The target was an HMA domain-containing protein from Lactobacillaceae; the sequence used may be a single domain of it. The site was a largely hydrophobic, mostly helical surface with charged residues at its edge.

Target sequence: MNPATLLQPYLDKYHLTLDHPAHGRVVLTSPDWPTHPDLQTTVQHALARLAGVSQVTSDGPGHLTVRYDSTVLRRLNPLTLLAVERRISQAYRRAGV

Starting minibinder, 87 residues: MDKYLLELKKALSKYPKVKLFIDGDDPDNPIYGAKVSLGEGEDYRSFYVIYMPKYDPPYRVWLSEEGKYHYFDTLDEAVKFADKKLN

The two are predicted to dock like this:
């Protein structure tokens, strides 16, 4: 399993584009992040808390690279995903996006 | 036992291994749930039925093999969906 499966329900809601350039790596893009760098930081830190996500890096404004282990993500605790969802949702509401 | 956990237990009574839980870390948005475990070893499968009364829709099902949520307005719909996916 890769992050695309986990993130698919949120892509339209948060104006995200997801690219899968290589096994174990996805790139997230949002037009909202260059003007709201605190949102990009919040998403980066929230995703990094998921078991199976080994690294989230900011390669520039509007881009996050997510490195992951698909075997570990398959065993993800859904309550952890829910906590991440709540943190990201709250940040977007505060920002008015 | 909490009334929402009792409802989950009753709706999932056909399953032999059910662990009920409450997550109250955010008291304004409580989470009630059940983890259903099936099989052992490499045949092990699990699903969660999660009730979040402050959300719309309030019920979710997590199937460990799919790795995503499915959303429902009622407990009966959520359990029926899980039953169909396992059979």
């Amino acid at each position: 399993m890769n992050p695309a499966t986990l993130l698919q329900p949120y892509l339209d809601k948060y104006h995200l584009t997801l690219d899968h350039p290589a096994h174990g790596r996805v790139v997230l893009t949002s037009p909202d992040w260059p003007t709201h760098p605190d949102l990009q930081t919040t998403v980066q830190h929230a995703l990094a808390r998921l078991a199976g996500v080994s690294q989230v890096t900011s390669d520039g404004p509007g881009h996050l690279t997510v490195r992951y282990d698909s075997t570990v993500l398959r065993r993800l605790n859904p309550l952890t995903l829910l906590a991440v969802e709540r943190r990201i949702s709250q940040a977007y509401r505060r920002a008015g996006v | 036992m909490d009334k929402y956990l009792l409802e989950l237990k009753k709706a999932l009574s056909k399953y032999p291994k059910v662990k009920l839980f409450i997550d109250g870390d955010d008291p304004d948005n409580p989470i009630y749930g059940a983890k259903v475990s099936l099989g052992e070893g490499e045949d092990y499968r699990s699903f969660y039925v999660i009730y979040m009364p402050k959300y719309d829709p309030p019920y979710r099902v997590w199937l460990s093999e799919e790795g995503k949520y499915h959303y429902f307005d009622t407990l009966d719909e959520a359990v029926k969906f899980a039953d169909k996916k396992l059979n």

All structures and outcomes here were computed, not measured in an assay.

At the start, the binder's strands laid Phe21, Ile31, Tyr48, Met52, Trp62 and Tyr69 over a patch formed by target Leu6, Pro78, Leu79, Leu81 and Leu82. Binder loop residues Asn29 and Tyr55 hydrogen-bonded to target Arg86, and binder Arg60 formed a salt bridge with target Glu85. Each design was made from, and compared with, the best one so far, called the parent.

## Design 1

Ile31Met and Trp62Ile gave a predicted loss. In the parent, Ile31 on strand 2 lay against target Leu82 and Arg86, while Trp62 on strand 4 covered target Leu6, Pro78 and Leu81. The variant could not be placed reliably, possibly because isoleucine cannot replace the broad indole surface.

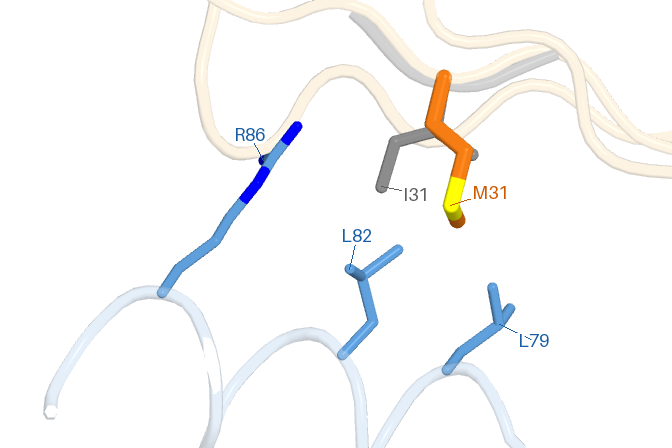
Ile31Met laid onto the parent's pose near target Leu79, Leu82 and Arg86, with the old side chain gray, the new one orange and target residues blue. These views use one predicted model apiece and draw its polar contacts as dashes; the discussion ignores those that don't recur across predictions.

## Design 2

With Lys10Ala and Tyr48Ser, the modelled interface deteriorated. Lys10, in helix 1, had no lasting target contact, whereas Tyr48 on strand 3 rested on target Pro78. No dependable pose remained. Aromatic rings pack well on proline, making the serine the likelier cause.

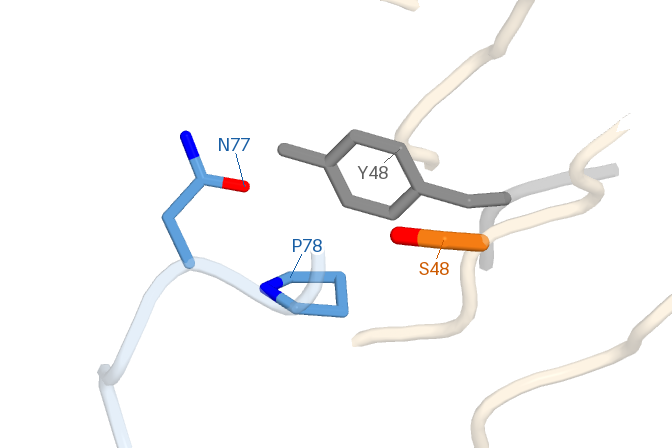
Tyr48Ser beside target Asn77 and Pro78.

## Design 3

Tyr55Gln with Trp62Tyr was less likely to bind, by the model. Tyr55 had packed against target Arg86 as well as hydrogen-bonding to it, and Trp62 had covered part of the hydrophobic patch. Both replacements were smaller and may have covered too little, but the pose was too uncertain to tell.

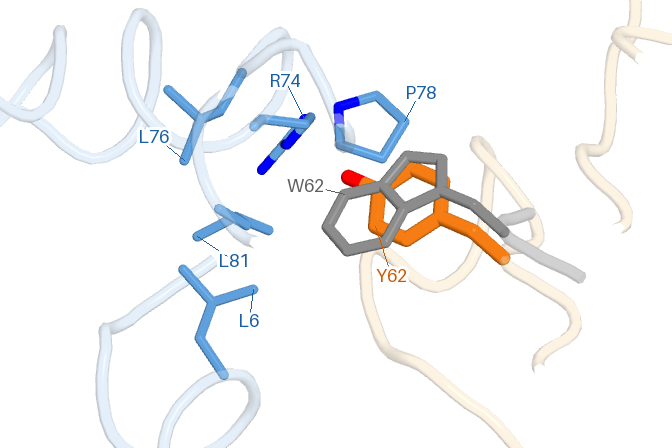
Trp62Tyr with target Leu6, Arg74, Leu76, Pro78 and Leu81.

## Design 4

Tyr44Trp and Tyr69Phe gave a predicted gain. Loop residue Tyr44 had lacked a steady partner; Trp44 lay against target Arg75 and made a backbone hydrogen bond to target Arg74. On strand 5, Phe69 gave up the tyrosine's hydrogen bond to the target Pro78 backbone, kept packing on that proline, and exchanged target Leu81 for Leu82.

Elsewhere, binder Ile31 left target Leu82 and binder Arg60 lost its salt bridge. The new loop contacts, the less polar ring, or both may have outweighed these losses. This design became the parent.

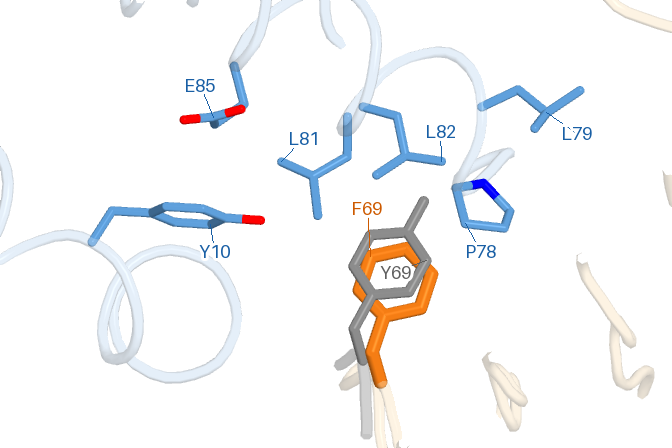
Tyr69Phe among target Tyr10, Pro78, Leu79, Leu81, Leu82 and Glu85.

## Design 5

The modelled interaction got much weaker with Ile31Thr, Glu66Gln and Phe69Asp. Ile31 had contacted target Leu79, Phe69 had covered target Pro78 and Leu82, and loop residue Glu66 had only grazed target Met1 and Thr5. No reliable pose emerged. A carboxylate facing the hydrophobic patch was probably costly, and the polar threonine may have added to that.

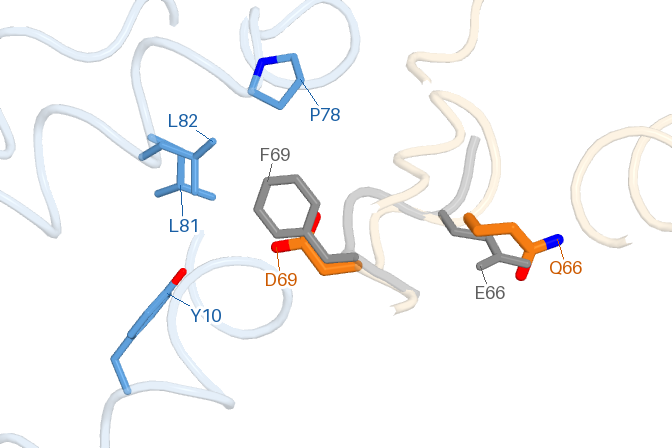
Phe69Asp and Glu66Gln laid onto the parent's pose, with target Tyr10, Pro78, Leu81 and Leu82.

## Design 6

The loop mutations Asp26Trp and Asn29Asp produced a predicted loss. Trp26 packed against target Arg86, which Asp26 had only brushed, and Asp29 replaced a backbone hydrogen bond to that arginine with a salt bridge. Binder Arg60 also regained its bridge to target Glu85. These apparently favorable contacts did not explain the result.

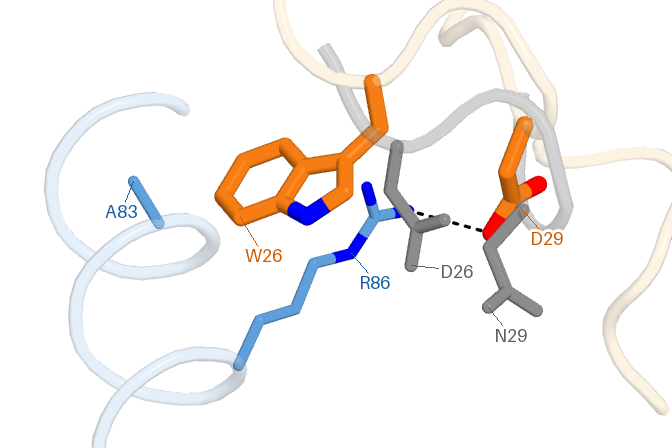
Asp26Trp and Asn29Asp near target Ala83 and Arg86.

## Design 7

Asp25Glu, Asn29Asp and Tyr48Trp left the prediction essentially unchanged. Loop position 25 still had no steady partner, and Asp29 kept the backbone hydrogen bond to target Arg86. Trp48 reached beyond target Pro78 to Asn77 and Leu79. Binder Arg60 picked up target Leu82 and Glu85, and binder Phe69 added target Leu81. A larger aromatic at 48 seemed tolerated, but the extra contacts brought no net benefit, and the parent was kept.

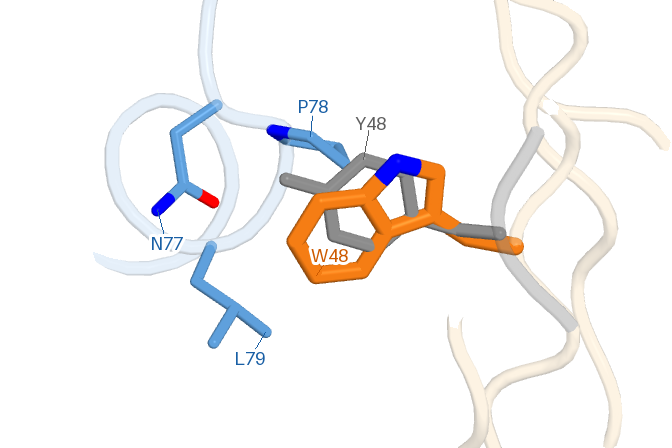
Tyr48Trp with target Asn77, Pro78 and Leu79.

## Design 8

Combining Ile31Pro, Tyr55Phe and Arg60Gln weakened the modelled interaction. Pro31 still met target Leu79, while binder positions 55 and 60 stayed in marginal contact with target Arg86 and Leu82, respectively. Binder Asp26 gained a salt bridge to target Arg86, and binder Ile50 settled on target Leu79. The contacts offered no clear cause, although proline lacks a backbone NH and may have disturbed strand 2.

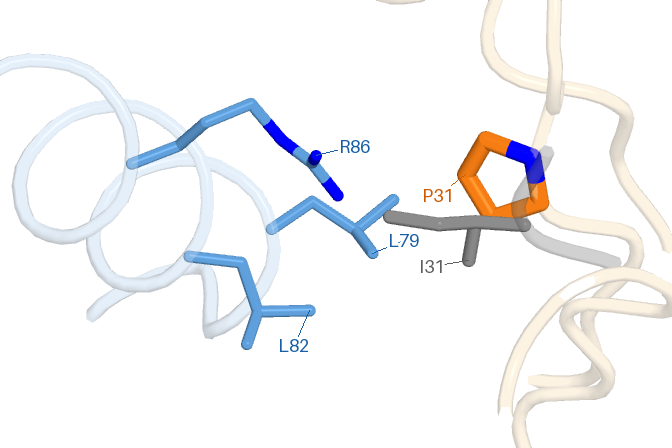
Ile31Pro near target Leu79, Leu82 and Arg86.

## Design 9

Ser64Trp and Glu66Asn brought a large predicted loss. Both loop positions had been peripheral, Ser64 skimming target Met1 and Arg74, and Glu66 target Met1 and Thr5. The variant had no trustworthy placement. Losing such light contacts hardly explained this; tryptophan may have been too bulky for the serine's space.

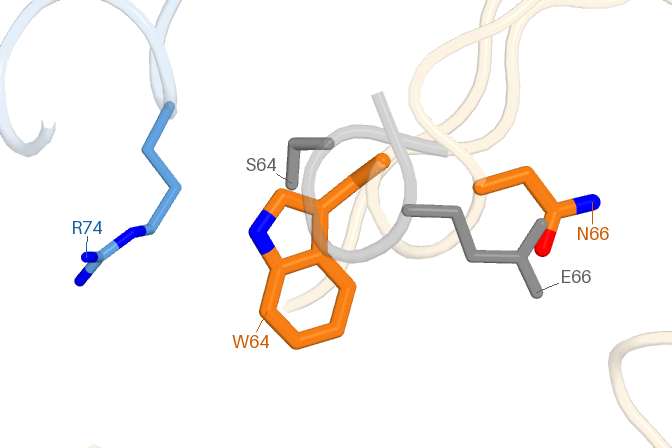
Ser64Trp and Glu66Asn with target Arg74.

## Design 10

By the model, Asp26Gln, Tyr48Thr and Trp62Ala made binding less likely. Asp26 had scarcely reached target Arg86, but the two aromatics had both rested on target Pro78, with Trp62 also covering target Leu6 and Leu81. Removing both rings plausibly accounted for the lack of a well-defined pose.

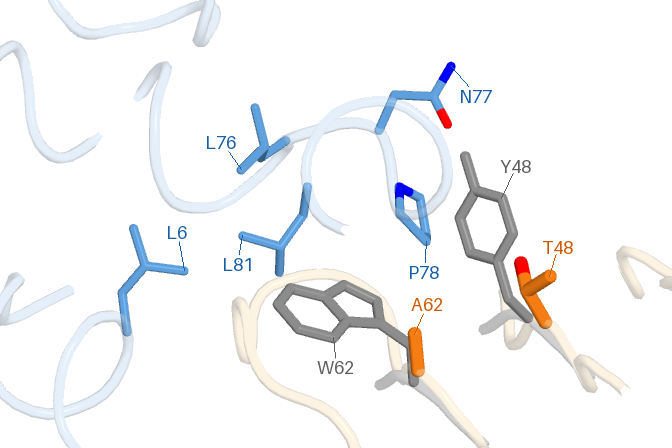
Trp62Ala and Tyr48Thr with target Leu6, Leu76, Asn77, Pro78 and Leu81.

## Design 11

The modelled interface deteriorated with Glu42Arg, Ile50Ala and Phe69Trp. Loop position 42 lost its faint contact with target Arg74, perhaps through charge repulsion. On strand 3, Ile50 had grazed target Pro78 and Leu79, and Ala50 grazed Leu79 and Leu82. Trp69 kept the phenylalanine's partners.

The pose shifted, however. Binder Asp23 and Asp26 engaged target Arg86, while binder Trp44 and Trp62 came off target Arg75 and Leu6, respectively. No single mutation could be blamed.

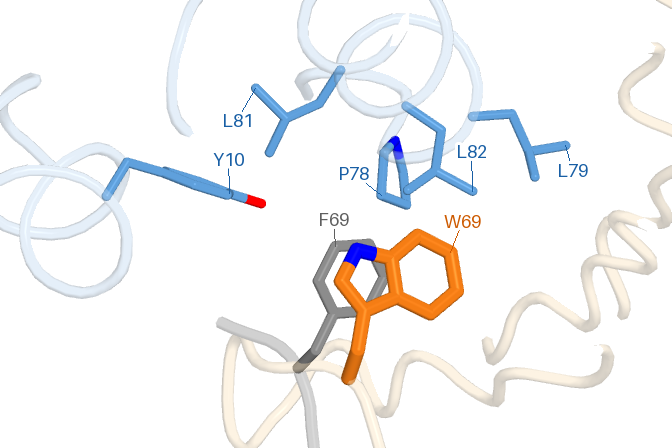
Phe69Trp among target Tyr10, Pro78, Leu79, Leu81 and Leu82.

## Design 12

With Phe21Ser and Phe69Leu, the modelled interface improved. Both positions actually touched less: Ser21 on strand 1 only brushed target Leu79, where the phenylalanine had packed, and Leu69 kept target Leu82 but released Pro78.

Meanwhile, binder Asp25 formed salt bridges with target Arg49 and Arg87, and binder Ile31 regained target Leu82. The smaller side chains may have let the sheet settle so that the acidic loop reached those arginines. Both mutations were carried forward.

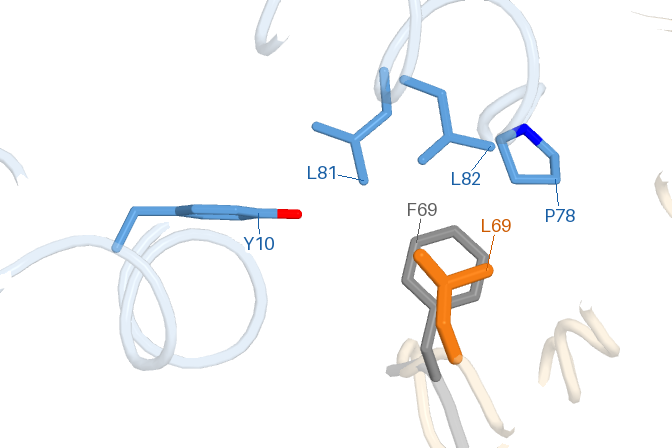
Phe69Leu with target Tyr10, Pro78, Leu81 and Leu82.

## Design 13

Ile22Tyr, Asp23Ile and Glu66Asp resulted in a predicted loss. Binder positions 22 and 66 remained marginal, near target Leu79 and Thr5, respectively. On strand 1, Ile23 added target Ala83 to the existing Leu79 contact. Binder Asp25 traded its bridge to target Arg49 for one to Arg86, against which binder Asn29 now packed in place of Ile31. That rearrangement may have cost more than the added packing returned.

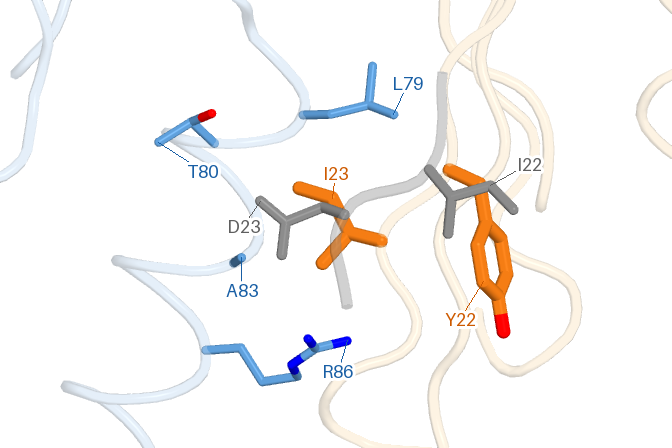
Asp23Ile and Ile22Tyr near target Leu79, Thr80, Ala83 and Arg86.

## Design 14

Asp25Tyr with Leu69Tyr was far less likely to bind, by the model. Tyr69 recovered its original hydrogen bond to the target Pro78 backbone and contacted target Pro78, Leu81 and Leu82. Tyr25, though, found no stable partner, where Asp25 had paired with target Arg49 and Arg87. Losing those salt bridges seemed the likeliest cause, although the added bulk at 69 could have contributed.

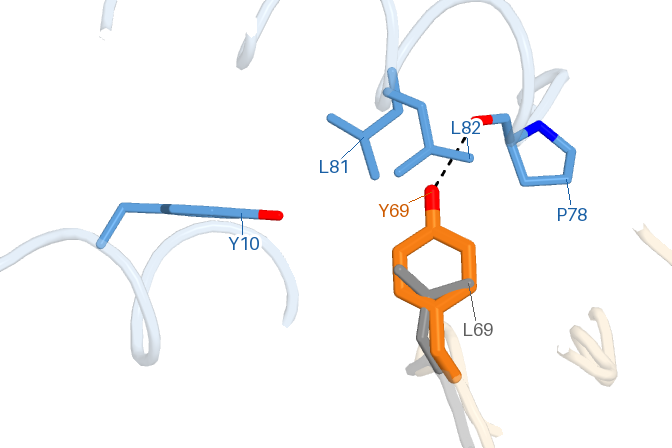
Leu69Tyr with target Tyr10, Pro78, Leu81 and Leu82.

## Design 15

Asp23Gln, Asp25Glu and Gly67Leu made the modelled interaction stronger. Gln23 kept target Leu79 and added Ala83, while Glu25 preserved the salt bridges to target Arg49 and Arg87. On strand 5, Gly67 had hardly reached target Met1 and Leu6; Leu67 packed against target Met1 and Leu73. Binder Trp62 also gained target Leu76. Wider hydrophobic coverage with the charge pairing intact was a plausible explanation, and all three mutations entered the parent.

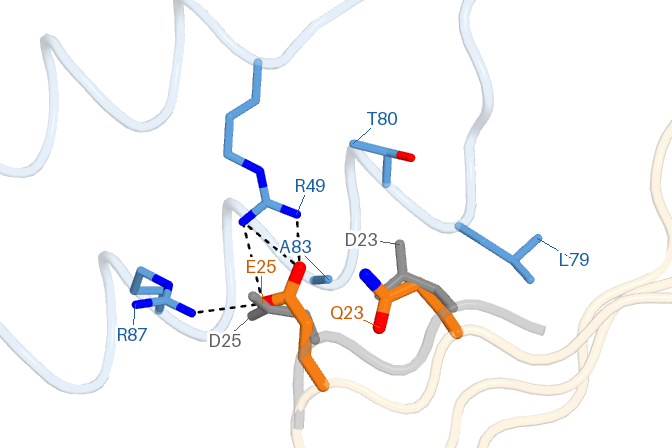
Asp25Glu and Asp23Gln with target Arg49, Leu79, Thr80, Ala83 and Arg87.

## Design 16

After Ile31Trp and Trp62Leu, the modelled interface deteriorated sharply. Ile31 had nestled among target Leu79, Leu82, Ala83 and Arg86, and Trp62 had spanned target Leu76, Pro78 and Leu81. The variant could not be positioned with confidence. Tryptophan may have overfilled the first space while leucine underfilled the second.

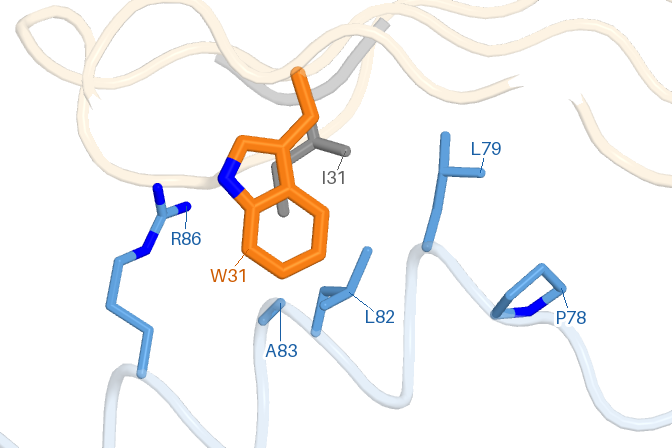
Ile31Trp laid onto the parent's pose, with target Pro78, Leu79, Leu82, Ala83 and Arg86.

## Final design

Design 15 was the best overall, a large predicted gain over the start, with a confidently modelled interface. It carried Phe21Ser, Asp23Gln, Asp25Glu, Tyr44Trp, Gly67Leu and Tyr69Leu.

Final sequence: MDKYLLELKKALSKYPKVKLSIQGEDPDNPIYGAKVSLGEGEDWRSFYVIYMPKYDPPYRVWLSEELKLHYFDTLDEAVKFADKKLN

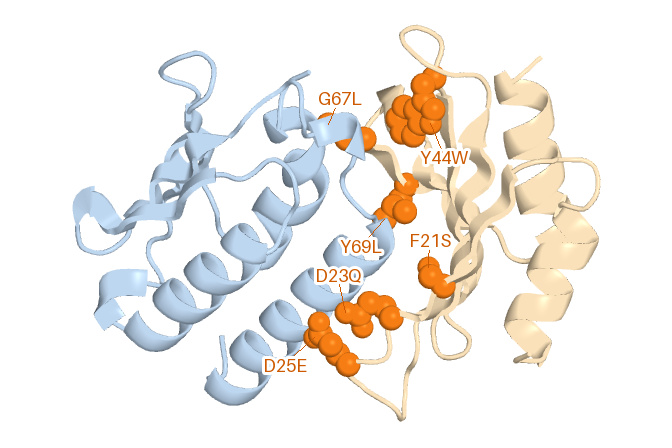
The final complex, with the target pale blue, the binder pale orange and side chains that differ from the start as orange spheres.

The predictions favored a hydrophobic sheet face over target Pro78, Leu79, Leu81 and Leu82. On the binder, that meant isoleucine at 31, an aromatic at 48, tryptophan at 62 and a moderately sized nonpolar residue such as leucine at 69, supported by Ile50 and Met52. At the rim, they favored an acidic residue at 25 for target Arg49 and Arg87, Trp44 against target Arg74, and Leu67 against target Met1 and Leu73. Binder Gln23 lay on target Leu79 and Ala83, and binder Asn29 kept its backbone hydrogen bond to target Arg86.

Mutations always came in groups, so these preferences remained inferences. The predictions disfavored designs that shrank binder Trp62, replaced Ile31, removed the ring at 48, put charge at 69 or bulk at 64, or lost the acid at 25 once it had paired with the target's arginines.